Substitutions in a minibinder against uridine kinase

The target was uridine kinase from Microbacterium.

Target sequence: MSEALDAVVAGARGLSVAHRAALIAIDGVDGSGKTTFTARLVDALRPSSMTVVHADDHLHPPEIRHARGRSSPEGFWLDTYDLPSMIAAVDDACRALDDGTFVIVEGMFLHREELRDRWDFSVLLDVPFAVTAARMAERDGTNPDPEHASMRRYVGGQRLYFGAASPWRHADLVVDNSADDARVIEAESSFAATAGKPPHPGSAPFAHRRAL

Starting binder sequence: MTVKQVIERAYSRMDEKQARDVIKEFEQRLKNAKESGEASEERIEFLRDVVKVMRQQYRKKFGL

The two are predicted to dock like this:
């Protein structure tokens, strides 16, 4: 159990929502560890009842997702999720559960303007692209260099998200999930707060600072 | 928000039973971490600080 998980549990226990489940969002890019973090949060919130909604169950079909081009950052940012489908699933899950229960939504882009006011509590998992691209390369065989042309859609789309939505400013907690012991960090010290921009040549790689 | 701010907001919303039960939960988390032998000293210190803040918030809102 990490410090970050303990902090999220503390926040979740303070949620008081009449006649529905409390909504918790776990926002993170691919390779940020959101699935594992979510599973550990579910375990940590026992014995409370809950449902997990996975944003990736609510993708637009490929002809819509790729309509702006298969390497388009804008397509990734704007066209990945069928938001009405996701919202309906979240609303259905909330109504199916009683007070004192949770719905956890895990996915990318969850602090976008259309969604961020829905969450009763939200977490941004903050992991530099150098780390996420390396994890994806090991898992999926993608290029480990986040600046490689084949990563343009993914990395560029996340940069557009950071610029458009400033998720570190809207999340209740920003969590450094780049190591095994996830830690709460100061929002303005996050990697996302750099807008995800590549470092200048010759500068040191991004490094998180500890908050608490 | 910081962890302390999250706890403060949580306690501002709780009734006394919830507030007491959450302290007991985190006291148990601290005990389990100490007894497991696998938790880092940093995590144990973090949990001590969490329980301390929770007790301070409880006393402020519900204490004599």

All structures and effects on binding here were computed, so take them as plausible estimates rather than measurements.

1. The Q28E substitution seemed to do nothing to predicted binding, and the starting design remained the incumbent. Binder Gln28, in helix 2, had no stable contact with the target, and neither did the glutamate, so the new charge apparently had no partner there.

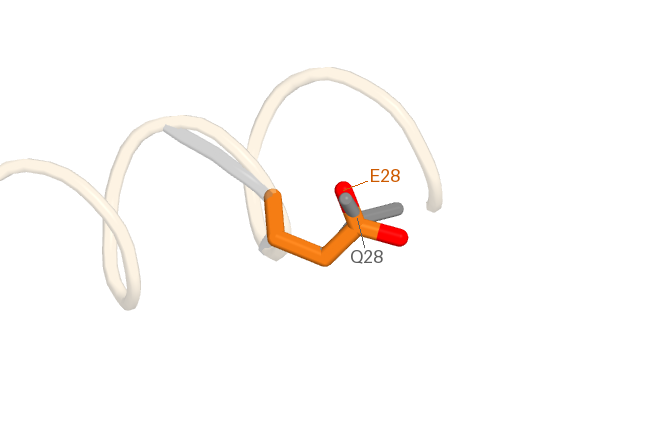
Q28E, with the old side chain in gray and the new one in orange; target residues, blue in other close-ups, are too distant to be drawn. Dashes in these pictures mark polar contacts in a single prediction; the discussion ignores those that don't recur across predictions.

2. The variant with E8L and R43F was predicted to bind far less tightly than the incumbent. Binder Glu8, in helix 1, had no regular target partner, but Arg43, in helix 3, formed a salt bridge with target Asp6, lay against target Met1 and hydrogen-bonded to its backbone. The variant could not be placed reliably on the target. Losing the arginine's polar bonds was a plausible cause, although neither substitution was tested alone.

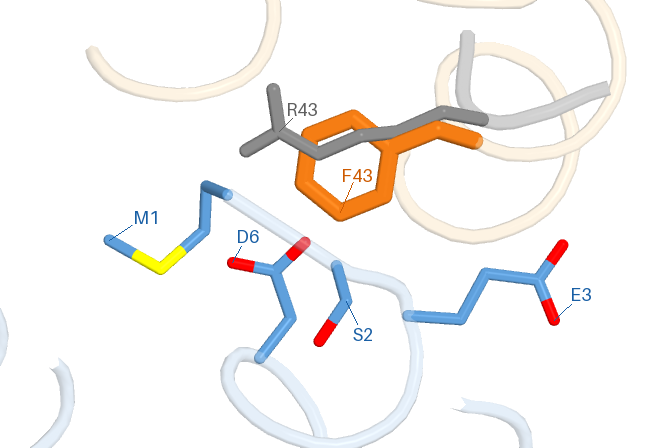
R43F laid onto the earlier design's pose, with target Met1, Ser2, Glu3 and Asp6.

3. The A10L variant was compared with the incumbent, and its predicted binding was judged far worse. Binder Ala10, in helix 1, only grazed target Ala10 and Gly14, and with leucine no convincing complex emerged. Those small residues leave the backbone of the target helix close at hand, so there was probably no room for a bulkier side chain.

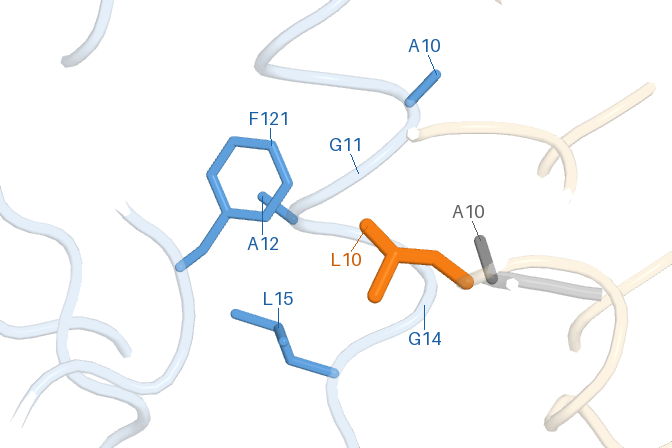
A10L laid onto the earlier design's pose, near target Ala10, Gly11, Gly14, Leu15 and Phe121.

4. Applied to the incumbent, F46H was predicted to be detrimental to binding. Binder Phe46, in helix 3, rested against target Glu3 and Leu212. Histidine stayed against Glu3 and hydrogen-bonded to its backbone but lost Leu212, and the salt bridge from binder Arg29 to target Asp6 also disappeared. The new hydrogen bond apparently did not repay those losses.

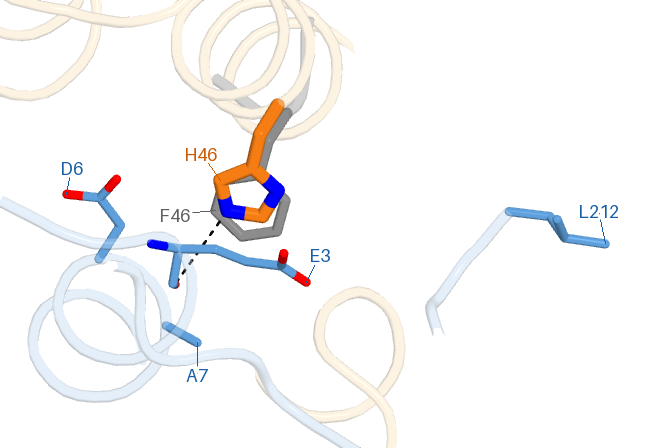
F46H, with target Glu3, Asp6, Ala7 and Leu212.

5. The computed outcome of K4Y with R29E was a large loss in target engagement. Binder Lys4, in helix 1, made no lasting contact. Binder Arg29, in helix 2, paired with target Asp6, touched Val9 and hydrogen-bonded to the Ala44 backbone, despite the like charge of target Arg13 nearby. The variant had no trustworthy bound arrangement. Glutamate would be expected to repel Asp6, though the tyrosine could also have contributed.

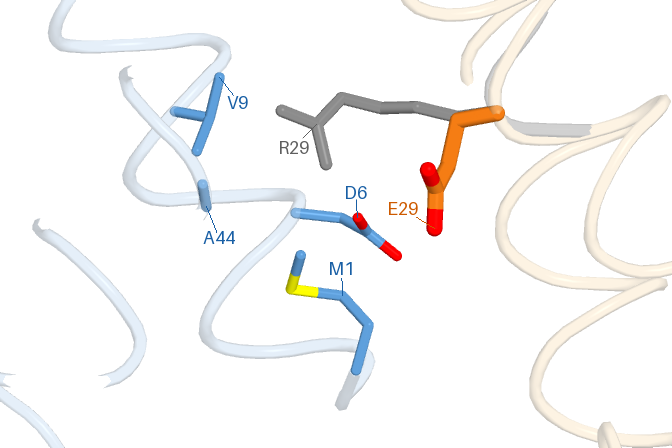
R29E laid onto the earlier design's pose, with target Met1, Asp6, Val9 and Ala44.

6. The R9H substitution seemed to hurt modelled binding. Binder Arg9, in helix 1, formed a salt bridge with target Asp172, whereas histidine held no consistent contact, probably because it is shorter and mostly uncharged. A new salt bridge between binder Glu42 and target Arg183 did not make up the difference.

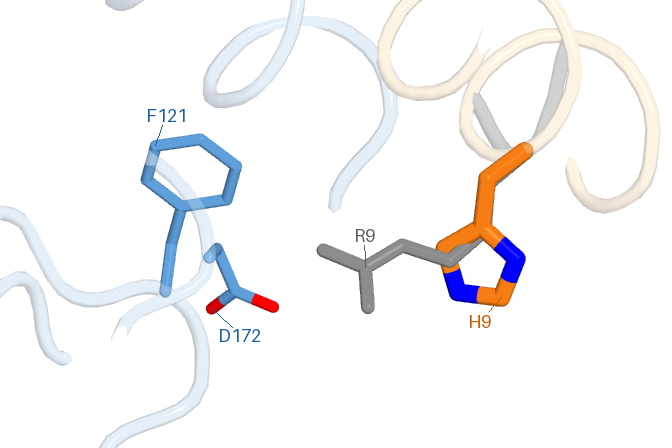
R9H, with target Phe121 and Asp172.

7. The V3I variant was predicted to bind much less tightly than the incumbent. Binder Val3, at the start of helix 1, nestled against target Ala7 and Val184. Isoleucine preserved the hydrophobic character and added only one carbon, yet the binder's placement became uncertain, suggesting a site with little spare room.

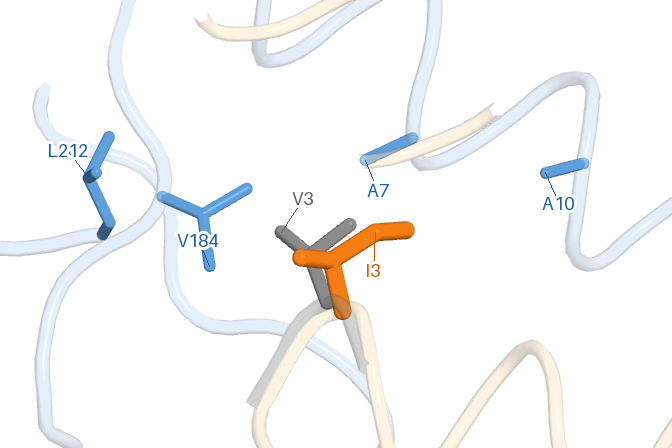
V3I, with target Ala7, Ala10, Val184 and Leu212.

8. Set against the incumbent, the variant combining E25Q and R29V was judged far worse in predicted binding. These helix 2 positions had supplied salt bridges from binder Glu25 to target Arg13 and from binder Arg29 to target Asp6. With both charges removed, no dependable complex was found. The bridges likely mattered, but their contributions could not be separated here.

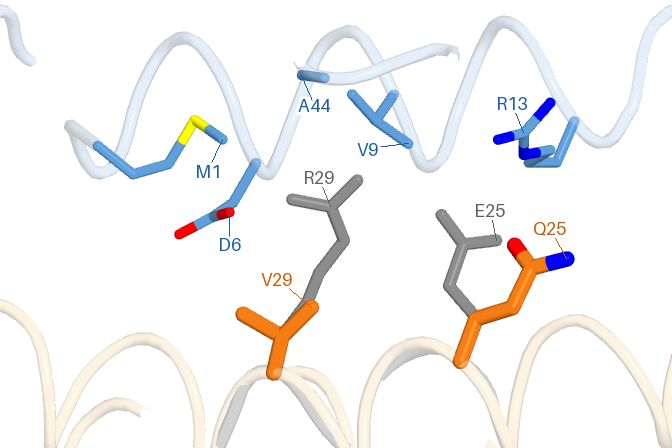
E25Q and R29V laid onto the earlier design's pose, near target Asp6, Val9, Arg13 and Ala44.

9. In this binder, V22T was predicted to be beneficial for binding, and the variant became the incumbent. Binder Val22, in helix 2, leaned on target Arg13, as did the threonine, while binder Thr2 gained a contact with target Ala211. Threonine keeps valine's shape but is more polar, which may have suited a charged neighbour, although no new hydrogen bond appeared to explain the gain.

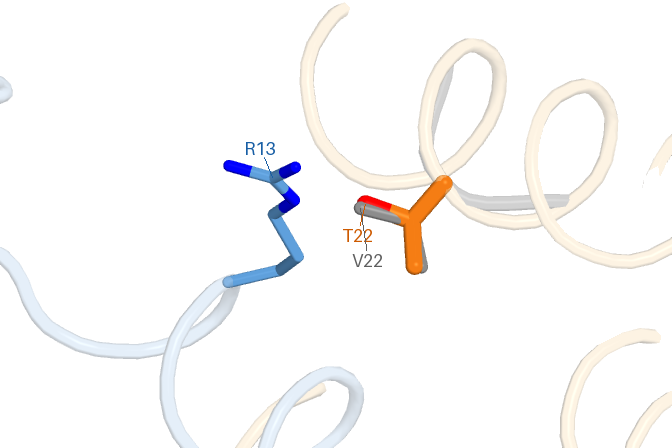
V22T, with target Arg13.

10. For E25S, the modelled outcome was a large loss of binding. Binder Glu25 had formed the salt bridge to target Arg13, and the serine variant could not be positioned with confidence. Serine has neither glutamate's charge nor its reach, so this single substitution pointed to that pairing as an important anchor.

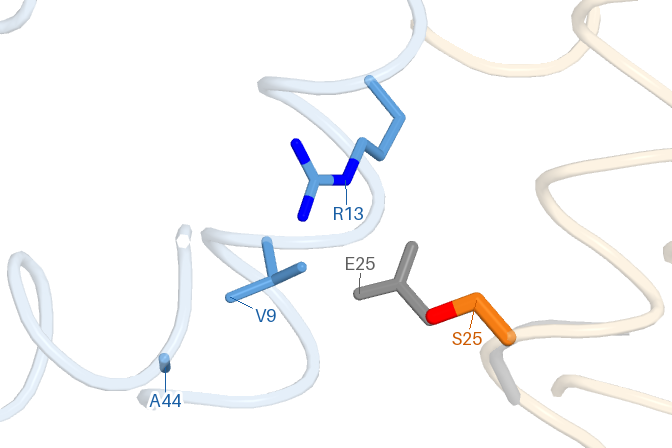
E25S laid onto the earlier design's pose, with target Val9, Arg13 and Ala44.

11. The F26M substitution appeared to hurt predicted binding badly. Binder Phe26, in helix 2, lay across Asp6, Val9 and Ala10 of the target helix, whereas methionine gave no well-defined complex. Although also hydrophobic, a flexible chain probably could not cover that patch as a flat, rigid ring did.

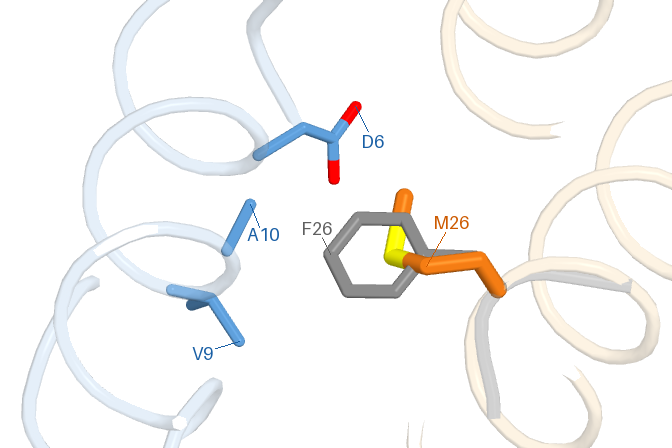
F26M laid onto the earlier design's pose, with target Asp6, Val9 and Ala10.

12. The F26Y variant was computed to bind far less tightly than the incumbent. Tyrosine retained the ring that had covered target Asp6, Val9 and Ala10, but the binding mode was left unresolved. Its hydroxyl may have clashed or been buried without a partner. Together with the methionine result, this suggested a close fit to phenylalanine itself.

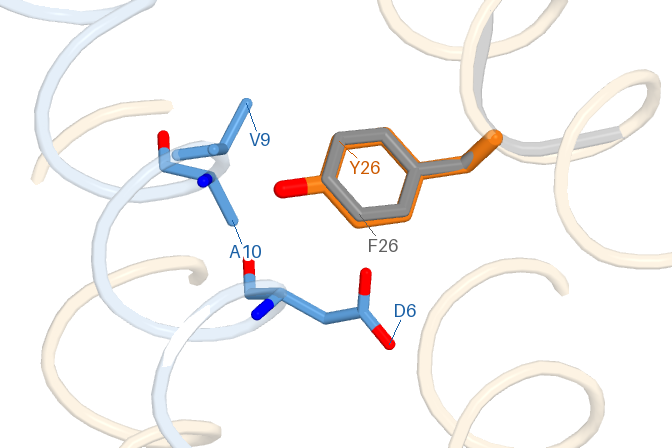
F26Y laid onto the earlier design's pose, with target Asp6, Val9 and Ala10.

13. The variant with Y11F and D49E was weighed against the incumbent, and its predicted binding was judged better, so both substitutions were carried forward with V22T. Neither binder position 11, in helix 1, nor position 49, in helix 3, touched the target consistently before or after, so the contacts did not explain the gain. Glutamate generally favors helices more than aspartate does, but neither substitution could be credited alone.

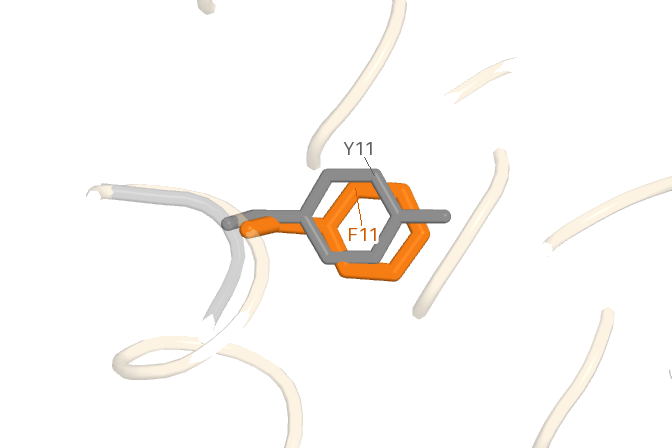
Y11F, with no target residue close enough to be drawn.

14. Applied together, R43F and F46N were predicted to be highly detrimental to binding. Binder Phe43 touched target Met1 and Ser2 but lacked arginine's salt bridge to Asp6 and hydrogen bond to the Met1 backbone. Binder Phe46 had by now been resting on target Glu3, Asp6 and Leu212, while asparagine merely brushed Glu3 and Arg210. Helix 3 thus lost polar bonds and packing at once, and either loss could have been responsible.

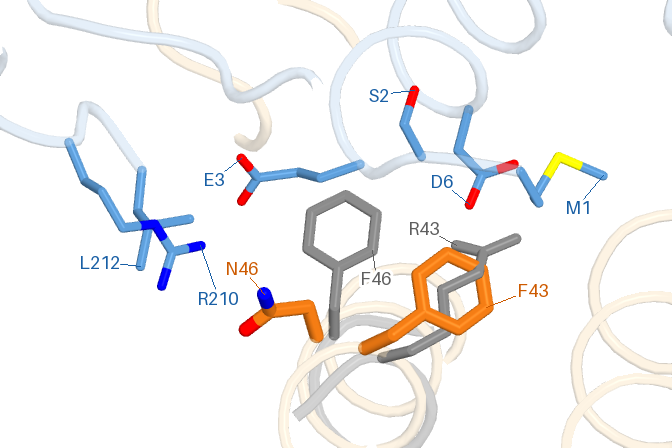
R43F and F46N, with target Met1, Ser2, Glu3, Asp6, Arg210 and Leu212.

15. The predicted outcome of R43Y for target engagement was an improvement, and this variant became the incumbent. Binder Tyr43 gave up arginine's salt bridge and backbone hydrogen bond, but spread over target Met1, Ser2, Glu3 and Asp6 and hydrogen-bonded to Asp6. It probably gained by packing more broadly while keeping a polar link to that aspartate. Phenylalanine cannot make this link, although it was only ever tried alongside other substitutions.

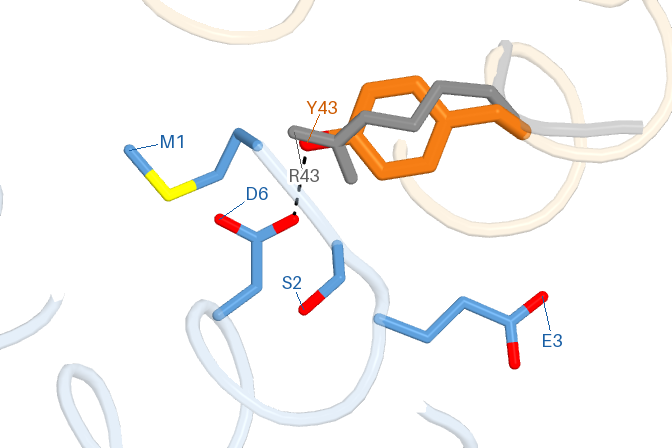
R43Y, with target Met1, Ser2, Glu3 and Asp6.

16. The V3A substitution seemed to hurt computed binding severely. In the incumbent, binder Val3 sat against target Ala7, Val184 and Leu212 and shared a backbone hydrogen bond with Ala211. Alanine touched only target Glu3 and Val184. Binder Met1 traded target Asp172 for Glu186, binder Thr2 lost target Ala211, and binder Val6 and Ile7 picked up target Ala7 and Asp6, respectively. The smaller side chain apparently let helix 1 shift, and since isoleucine had also fared poorly, valine looked like the size this site preferred.

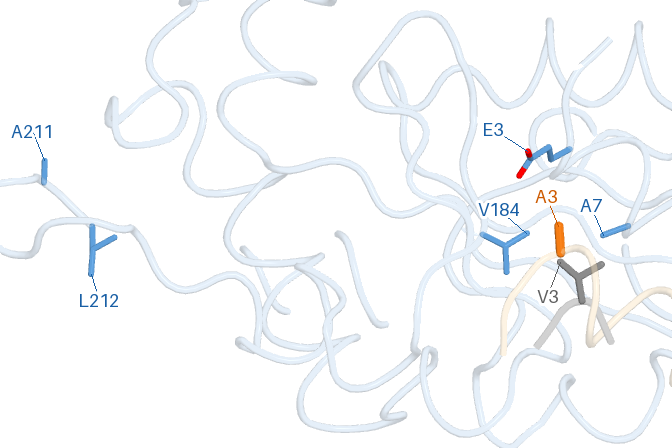
V3A, with target Glu3, Ala7, Val184, Ala211 and Leu212.

The best design was variant 15, carrying Y11F, V22T, R43Y and D49E. It was predicted to bind far better than the starting design, and its interface was modelled with confidence.

Final binder sequence: MTVKQVIERAFSRMDEKQARDTIKEFEQRLKNAKESGEASEEYIEFLREVVKVMRQQYRKKFGL

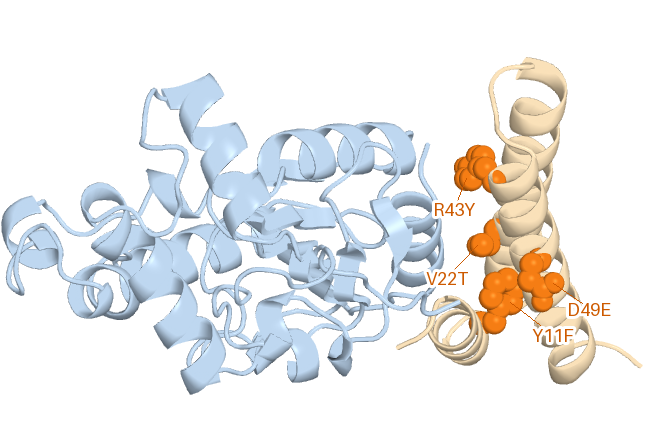
The whole final complex, with the target in pale blue, the binder in pale orange and the side chains that differ from the start as orange spheres.

For this target, the predictions favored closely fitted nonpolar side chains: binder Val3 against target Ala7, Val184 and Leu212, a small alanine at binder position 10, binder Phe26 over target Val9 and Ala10, and binder Phe46 reaching target Leu212. Binder Val6 also lay against target Phe121 and Leu173, but was never varied.

Around that core, they favored complementary charges, with binder Arg9 facing target Asp172, binder Glu25 facing target Arg13 and, on the evidence of paired substitutions only, binder Arg29 facing target Asp6. They preferred threonine to valine at binder position 22, and at position 43 a tyrosine able both to pack and to hydrogen-bond. Binder Phe11 and Glu49 were favored as a pair, for unclear reasons. The changes to avoid, by these predictions, were resizing Val3, putting bulk at position 10, replacing Phe26 even with a similar residue, making position 46 polar, and removing the charges at positions 9, 25 and probably 29.